User: What is the target, and where is the site?

Expert: It is large ribosomal subunit protein uL6. The site spans hydrophobic patches on its helices, a neighboring strand and several loops.

User: Here is the target: MSRIGRKPVPIPQNVQVEIKDGNCVSVKGPLGQIEKTFSPLLTIKKVDNQIVVERPNDEKFVKALHGLTRALINNMVLGVTQGFEKRLELQGTGYRARVQGNKLVLEVGFSHPVELEIPTGLTVSVQDNTKISVKGIDKELVGQFAAIVRSVRPAEPYKGKGIRYEGEKIRQKAGKAGKK

And the starting minibinder: EEINMSFEEMDIKYYEYIEIPPEERTKEAFEFLLEYLKKRIEIEPNYKDYYRIIKTLYEFWLEENQ

Modelled complex:
């Protein structure tokens, strides 16, 4: 039996957890509040200052669901306490970004600027017109929106022109058929 | 052929697919993600933001994988 699957999720003092009917878990912390409904196959309890997830049996499928549920709840706690962030950078002459109202505006070589609506719950900021920060309490939302931003103009291998994750290695590669 | 899958089984598959970087996903993975999110919205409407994001990523993916 996996120790990670049975490990409780600690509740920090600055976090309030409510487990509502139907396995609806609400987590409130300094950065906000996030709520998610989980499968009734699992039992979710608040015990002392910990969240405990219990499974009805040891079937492979149920063990996977158990581990997933524990991981998702842990991310909710981390999200409302410290948050999640993805950083991107623009490379290329004349490429720039700005935040205008609730939109991220990208000028990255198309005939018109690309405007992306910033989802509710995310904070997007731009430094030096080229460094984009996507922050929020929802790990999935942060990661997937950052992926949209990068997908507008992915950094190309020759000059590195485009949008990349901070620290992402862009190198000349042999392409899809280049490796022997 | 239509295969009935419980919401719990769909949850496992959804989170496996969402961990795959968008550029490495298959067409089938995107279609599953969108199907899951359409059903989830019926229960929790706040999932509309996730649906729009995944749909936008799929549109970019389609342009690159034509």
């Amino acid at each position: 039996m996996s120790r990670i699957g049975r490990k409780p999720v600690p509740i920090p003092q600055n976090v309030q957890v409510e487990i509502k009917d139907g396995n609806c878990v609400s987590v409130k912390g300094p950065l906000g509040q996030i709520e998610k409904t989980f499968s009734p196959l699992l039992t979710i309890k608040k015990v002392d200052n910990q969240i405990v997830v219990e499974r009805p049996n040891d079937e492979k499928f149920v063990k996977a669901l158990h581990g997933l549920t524990r991981a998702l709840i842990n991310n909710m706690v981390l999200g409302v306490t410290q948050g999640f962030e993805k950083r991107l950078e623009l490379q290329g002459t004349g490429y720039r970004a700005r935040v205008q109202g609730n939109k991220l505006v990208l000028e990255v070589g198309f005939s018109h600027p690309v405007e992306l609506e910033i989802p509710t719950g995310l904070t997007v900021s731009v430094q030096d017109n080229t460094k984009i920060s996507v922050k929020g309490i929802d790990k999935e939302l942060v990661g997937q929106f950052a992926a949209i931003v990068r997908s507008v103009r992915p950094a190309e291998p020759y000059k590195g022109k485009g949008i990349r994750y901070e620290g992402e290695k862009i190198r000349q590669k042999a392409g899809k058929a280049g490796k022997k | 052929e239509e295969i009935n899958m419980s919401f719990e089984e769909m949850d496992i598959k959804y989170y496996e697919y969402i961990e795959i970087p968008p550029e490495e996903r298959t067409k089938e993975a995107f279609e599953f993600l969108l199907e899951y999110l359409k059903k989830r919205i019926e229960i929790e409407p706040n999932y509309k933001d996730y649906y729009r994001i995944i749909k936008t990523l799929y549109e970019f993916w389609l342009e690159e994988n034509q």

Expert: Every structure and binding outcome here is computed, not measured. Mutated residues are the binder's; their contact partners are the target's.

User: Start with E to D at position 8 and Y to K at position 50. In helix 1, E8 touches S39, F61 and L65; in helix 3, Y50 touches D138, E140 and L141. Gain, loss, or wash?

Expert: A predicted gain, so both carry forward. D8 keeps those partners, while K50 forms salt bridges with D138 and E140. A positive charge probably suits that acidic pair, though neither mutation is isolated.

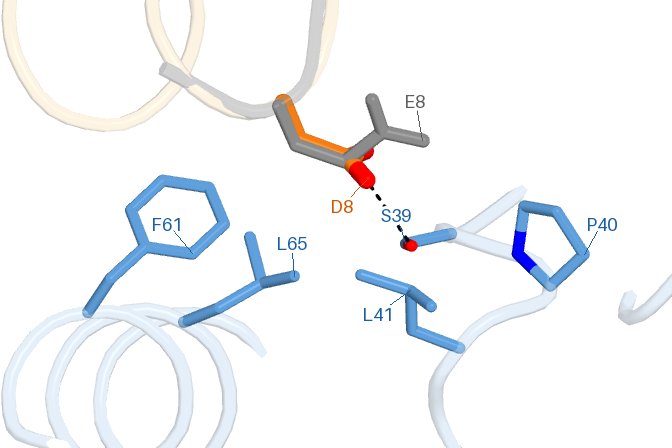
E to D at position 8, old side chain gray and new orange, with target S39, F61 and L65 in blue. Here and below, any dashes link polar atoms that lie close in one sampled model; the description keeps to bonds found in a majority of the models.

User: E9 rests against F61, and I54 against Q144. Is E to I at position 9 with I to Q at position 54 worse than the best design so far?

Expert: Yes, it is predicted worse. I9 still meets F61, and Q54 hydrogen-bonds to Q144, but binder L57 loses its Q144 contact. The bond may not repay the lost packing.

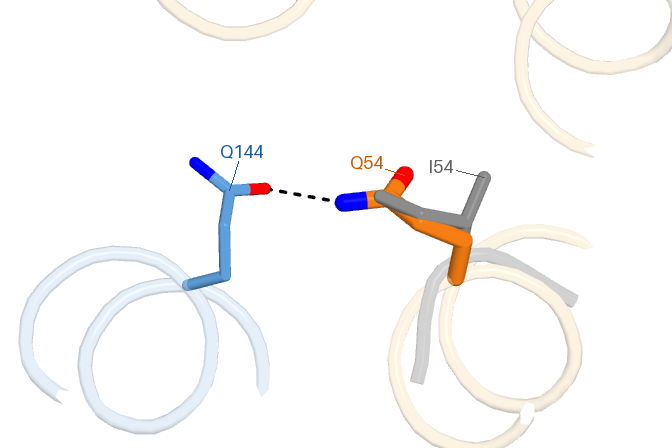
I to Q at position 54, beside target Q144.

User: D8 hydrogen-bonds to S39, and Y14 to E140. With D to N at position 8 and Y to I at position 14, is binding up, down, or flat?

Expert: Far down in the prediction, with no reliable placement. Losing either the charge or the tyrosine's hydrogen bond could matter.

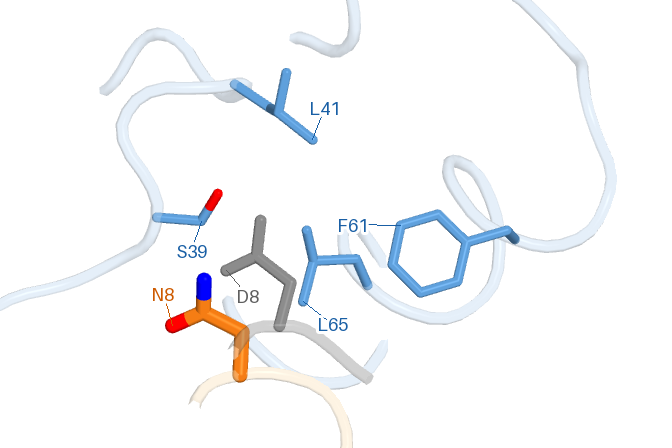
D to N at position 8, overlaid on the earlier pose near target S39 and F61.

User: Next come K to R at position 38, D to V at 49, I to V at 53 and F to I at 60. K38 has no lasting contact, D49 grazes T120 and L141, I53 meets P119, L141, Q144 and I148, and F60 meets S151 and V152. Gain, loss, or wash?

Expert: A computed gain; all four stay. V49 nestles against P119 and L141, which plausibly prefer a nonpolar neighbor, though credit is shared. V53 drops L141, I60 drops V152, and R38 remains unengaged.

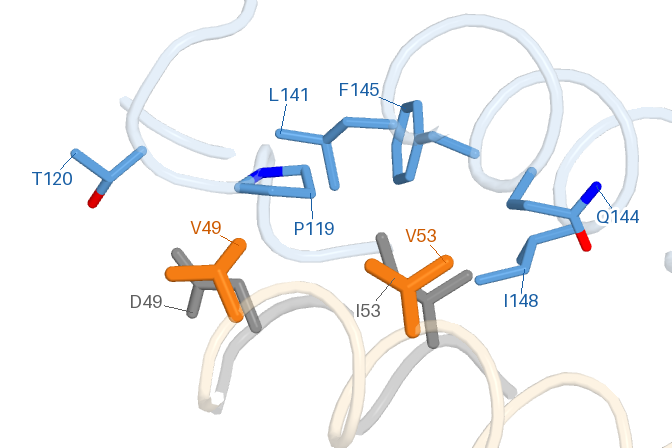
I to V at position 53 and D to V at 49, near target P119, L141 and I148.

User: D8 bonds to S39, and Y36 in helix 2 brushes K36. Is D to H at position 8 with Y to E at position 36 worse?

Expert: Yes, predicted binding is far worse. The binder sits differently, and neither new residue holds a contact, perhaps because helix 1 loses an anchor.

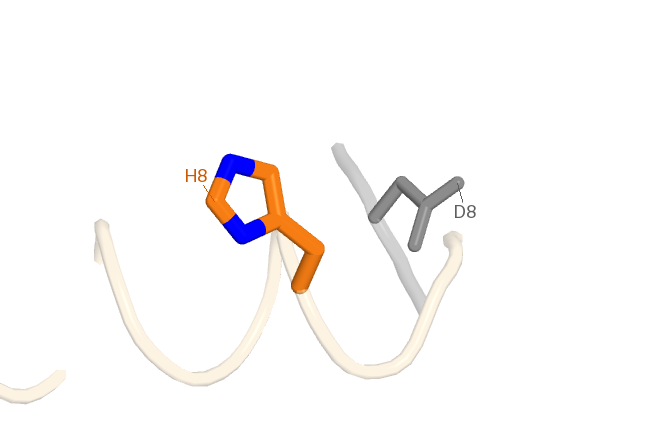
D to H at position 8, with the old binder overlaid on the new pose and no target residue nearby.

User: D8 touches S39, F61 and L65; V49 touches P119 and L141. Up, down, or flat for D to K at position 8 and V to T at position 49?

Expert: Down, as modelled. K8 lies against L41 and F61 without the S39 bond, and T49 brings a hydroxyl to the same nonpolar partners. Either could be costly.

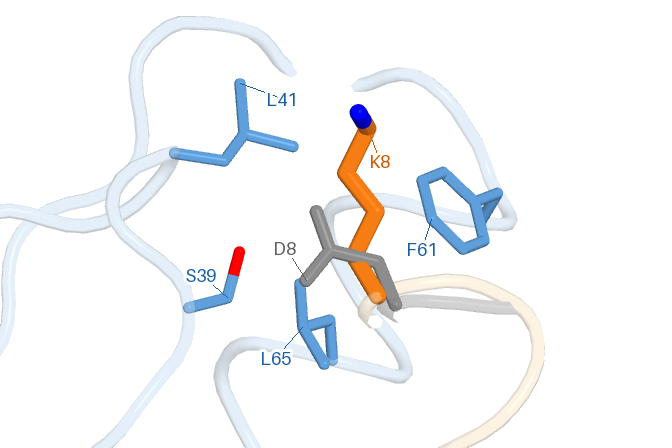
D to K at position 8, near target S39, L41 and F61.

User: E9 contacts F61, and I54 contacts Q144. Gain, loss, or wash for E to D at position 9 and I to P at position 54?

Expert: A large predicted loss, leaving the docking uncertain. Proline lacks a backbone hydrogen-bond donor and probably disrupts helix 3.

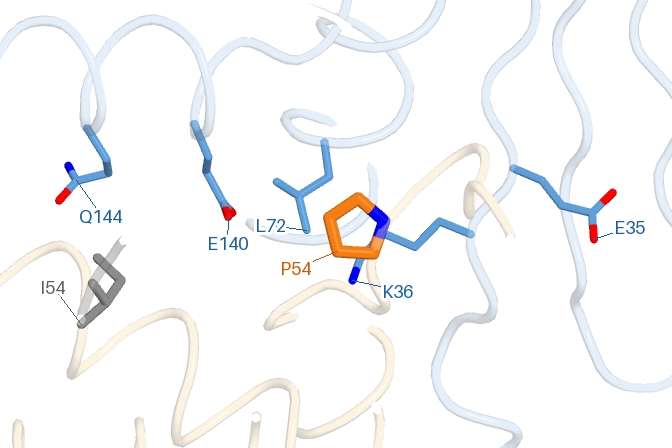
I to P at position 54, overlaid on the earlier pose near target E140 and Q144.

User: Consider R to E at position 40, Y to E at 47, L to E at 57 and I to M at 60. R40 bonds to T37's backbone and Y47 to K36; L57 meets Q144, A147 and I148, and I60 meets S151. Is this variant worse?

Expert: Yes, far worse by prediction, with no dependable pose. A charge facing A147 and I148 is one possible cause among several.

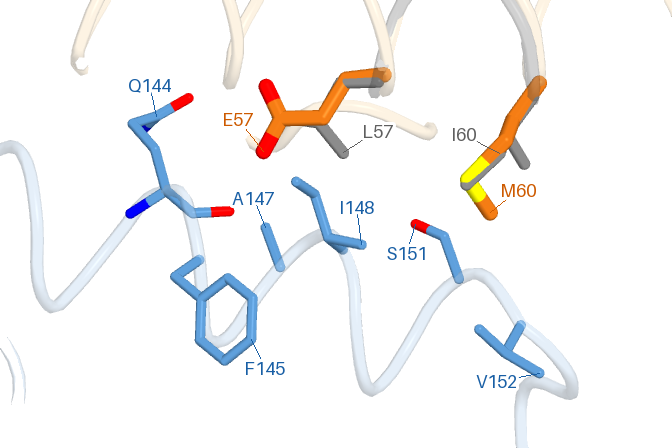
L to E at position 57 and I to M at 60, overlaid on the earlier pose near target I148 and S151.

User: E44 hydrogen-bonds to T37's backbone and side chain, and L57 reaches A147. Up, down, or flat for E to V at position 44 and L to I at position 57?

Expert: Predicted binding goes sharply down. V44 lets go of T37, as does binder R40, and I57 keeps Q144 and I148 but misses A147. Valine's inability to make those bonds likely contributes.

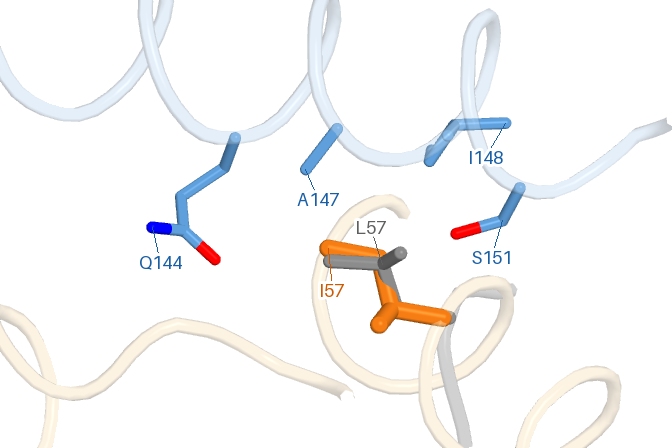
L to I at position 57, near target Q144, A147 and I148.

User: Y14 bonds to E140, and L57 covers A147 and I148. Gain, loss, or wash for Y to E at position 14 and L to V at position 57?

Expert: A large computed loss, without a trustworthy placement. E14 may repel E140, and valine may be too short.

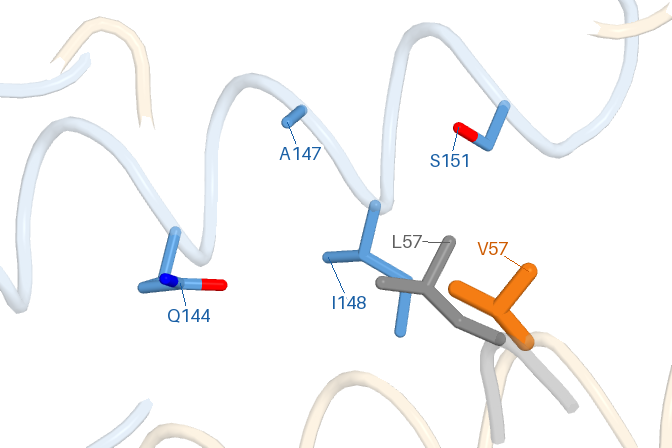
L to V at position 57, near target A147 and I148.

User: Take R to A at position 25, N to H at 46, K to R at 50 and L to V at 57. R25 bonds to Q144, N46 skims E35, K50 pairs with D138 and E140, and L57 covers A147 and I148. Is it worse?

Expert: Yes, it is expected to bind far worse. No reliable pose emerges, so contacts cannot say why.

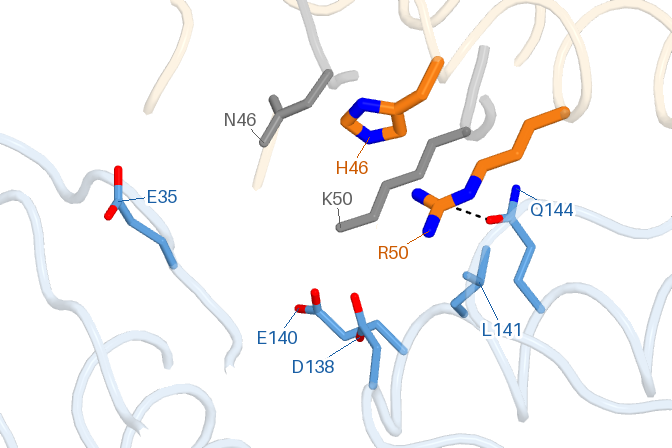
K to R at position 50 and N to H at 46, near target E35, D138 and E140.

User: D8 bonds to S39, and L57 reaches A147. Up, down, or flat for D to R at position 8 and L to I at position 57?

Expert: Far down, as computed. R8 meets L41 and F61 without bonding to S39, and I57 misses A147. The pose shifts, parting binder E9 from F61 and binder I12 from A64, which suggests a loosened helix 1.

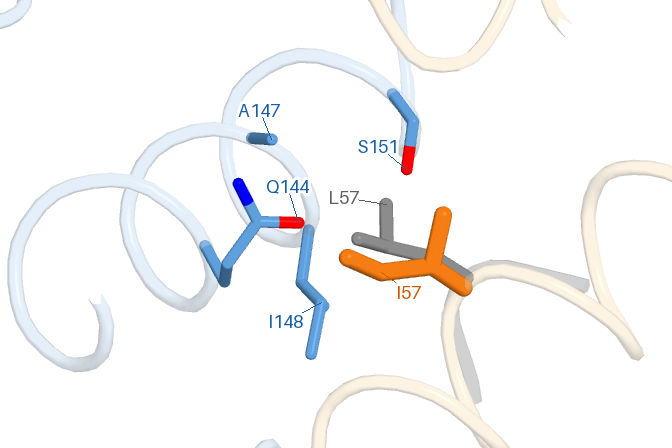
L to I at position 57, beside target A147, I148 and S151.

User: E9 touches F61; L57 touches Q144, A147 and I148. Gain, loss, or wash for E to L at position 9 and L to W at position 57?

Expert: A large modelled loss. L9 retains F61, while W57 keeps I148 but trades Q144 and A147 for S151. The ring is probably too bulky for leucine's spot.

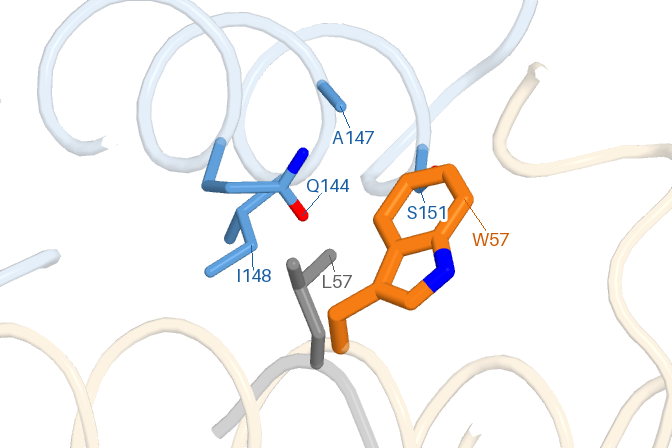
L to W at position 57, near target I148 and S151.

User: Now Y to F at position 15, V to T at 49, V to A at 53 and L to I at 57. Y15 bonds to K36 and E140 and touches L68 and L72; the others line P119, L141, Q144, A147 and I148. Is this worse?

Expert: Yes, far worse in the prediction. F15 keeps its packing but loses both bonds, T49 keeps its partners, A53 hardly reaches the target, and I57 misses A147. These losses may add up.

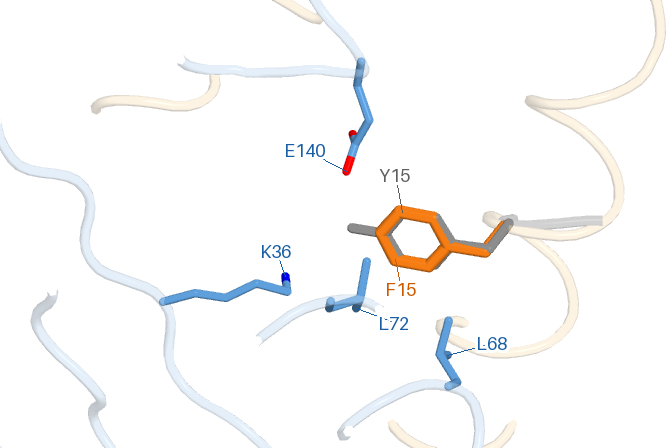
Y to F at position 15, near target K36, L68, L72 and E140.

User: S6 has no stable contact, and D11 grazes L68. Up, down, or flat for S to T at position 6 and D to E at position 11?

Expert: Up, by prediction, so both are kept. T6 stays unengaged, while E11 forms a salt bridge with K36, which binder E44 now also touches. Glutamate's extra reach is the likely reason, though it is not tested alone.

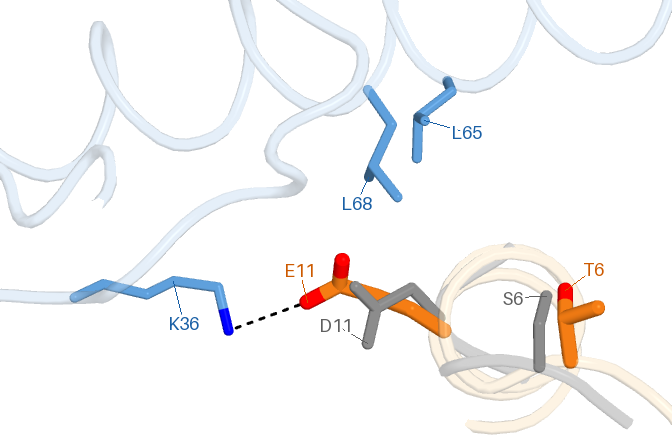
D to E at position 11 and S to T at 6, with target K36, L65 and L68.

User: I18 leans on Q144, and K50 pairs with D138 and E140. Is I to P at position 18 with K to F at position 50 worse?

Expert: Yes, computed binding is far worse. In a shifted pose, P18 just brushes A147, and F50 settles among P119, L141, Q144, F145 and I148. Despite new contacts, salt bridges from binder positions 11, 23 and 50 vanish, and proline may distort helix 1.

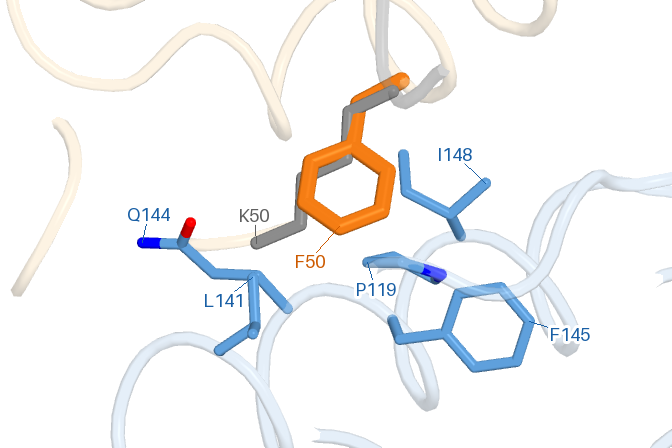
K to F at position 50, with the old binder overlaid on the new pose near target L141 and F145.

User: Consider Y to A at position 14, E to Y at 23, E to L at 44 and I to T at 60. Y14 bonds to E140, E23 pairs with R150, E44 bonds to T37, and I60 touches S151. Gain, loss, or wash?

Expert: A large predicted loss. A14 disengages, Y23 and L44 offer only packing, T60 scarcely meets S151, and binder E11 loses its K36 bridge. Packing apparently cannot replace these polar bonds.

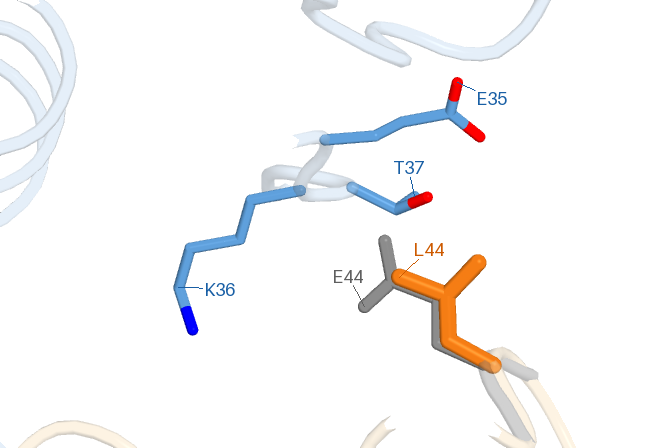
E to L at position 44, near target E35, K36 and T37.

User: Which design is best overall?

Expert: The one carrying T6, D8, E11, R38, V49, K50, V53 and I60, predicted to bind far better than the start: EEINMTFDEMEIKYYEYIEIPPEERTKEAFEFLLEYLRKRIEIEPNYKVKYRVIKTLYEIWLEENQ

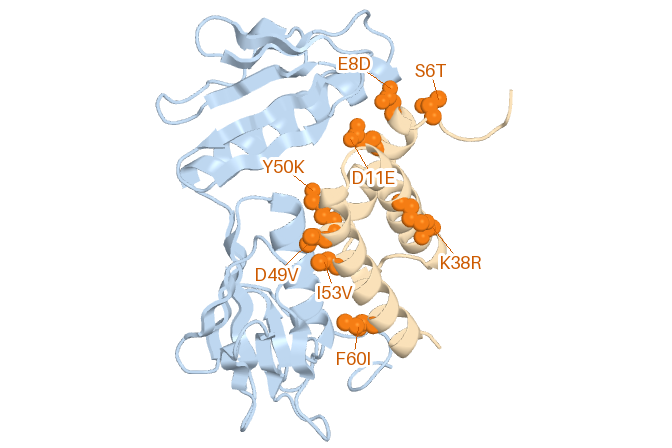
The final complex, target pale blue and binder pale orange, with changed side chains as orange spheres.

User: What does this target want from a binder?

Expert: The predictions favor nonpolar packing bordered by matched polar groups, although grouped mutations leave individual roles inferred. Binder I12 and Y15 cover the target helix running from F61 to L72. Valines at 49 and 53 suit target P119 and L141, and leucine at 57 fits A147 and I148.

Around these, they favor binder aspartate at 8 for target S39, glutamates at 11, 23 and 44 for K36, R150 and T37 respectively, tyrosine at 14 for E140, and lysine at 50 for D138 and E140. They disfavor prolines in helices, positive charge at 8, trading polar bonds for packing, and every tested variant that replaces leucine at 57.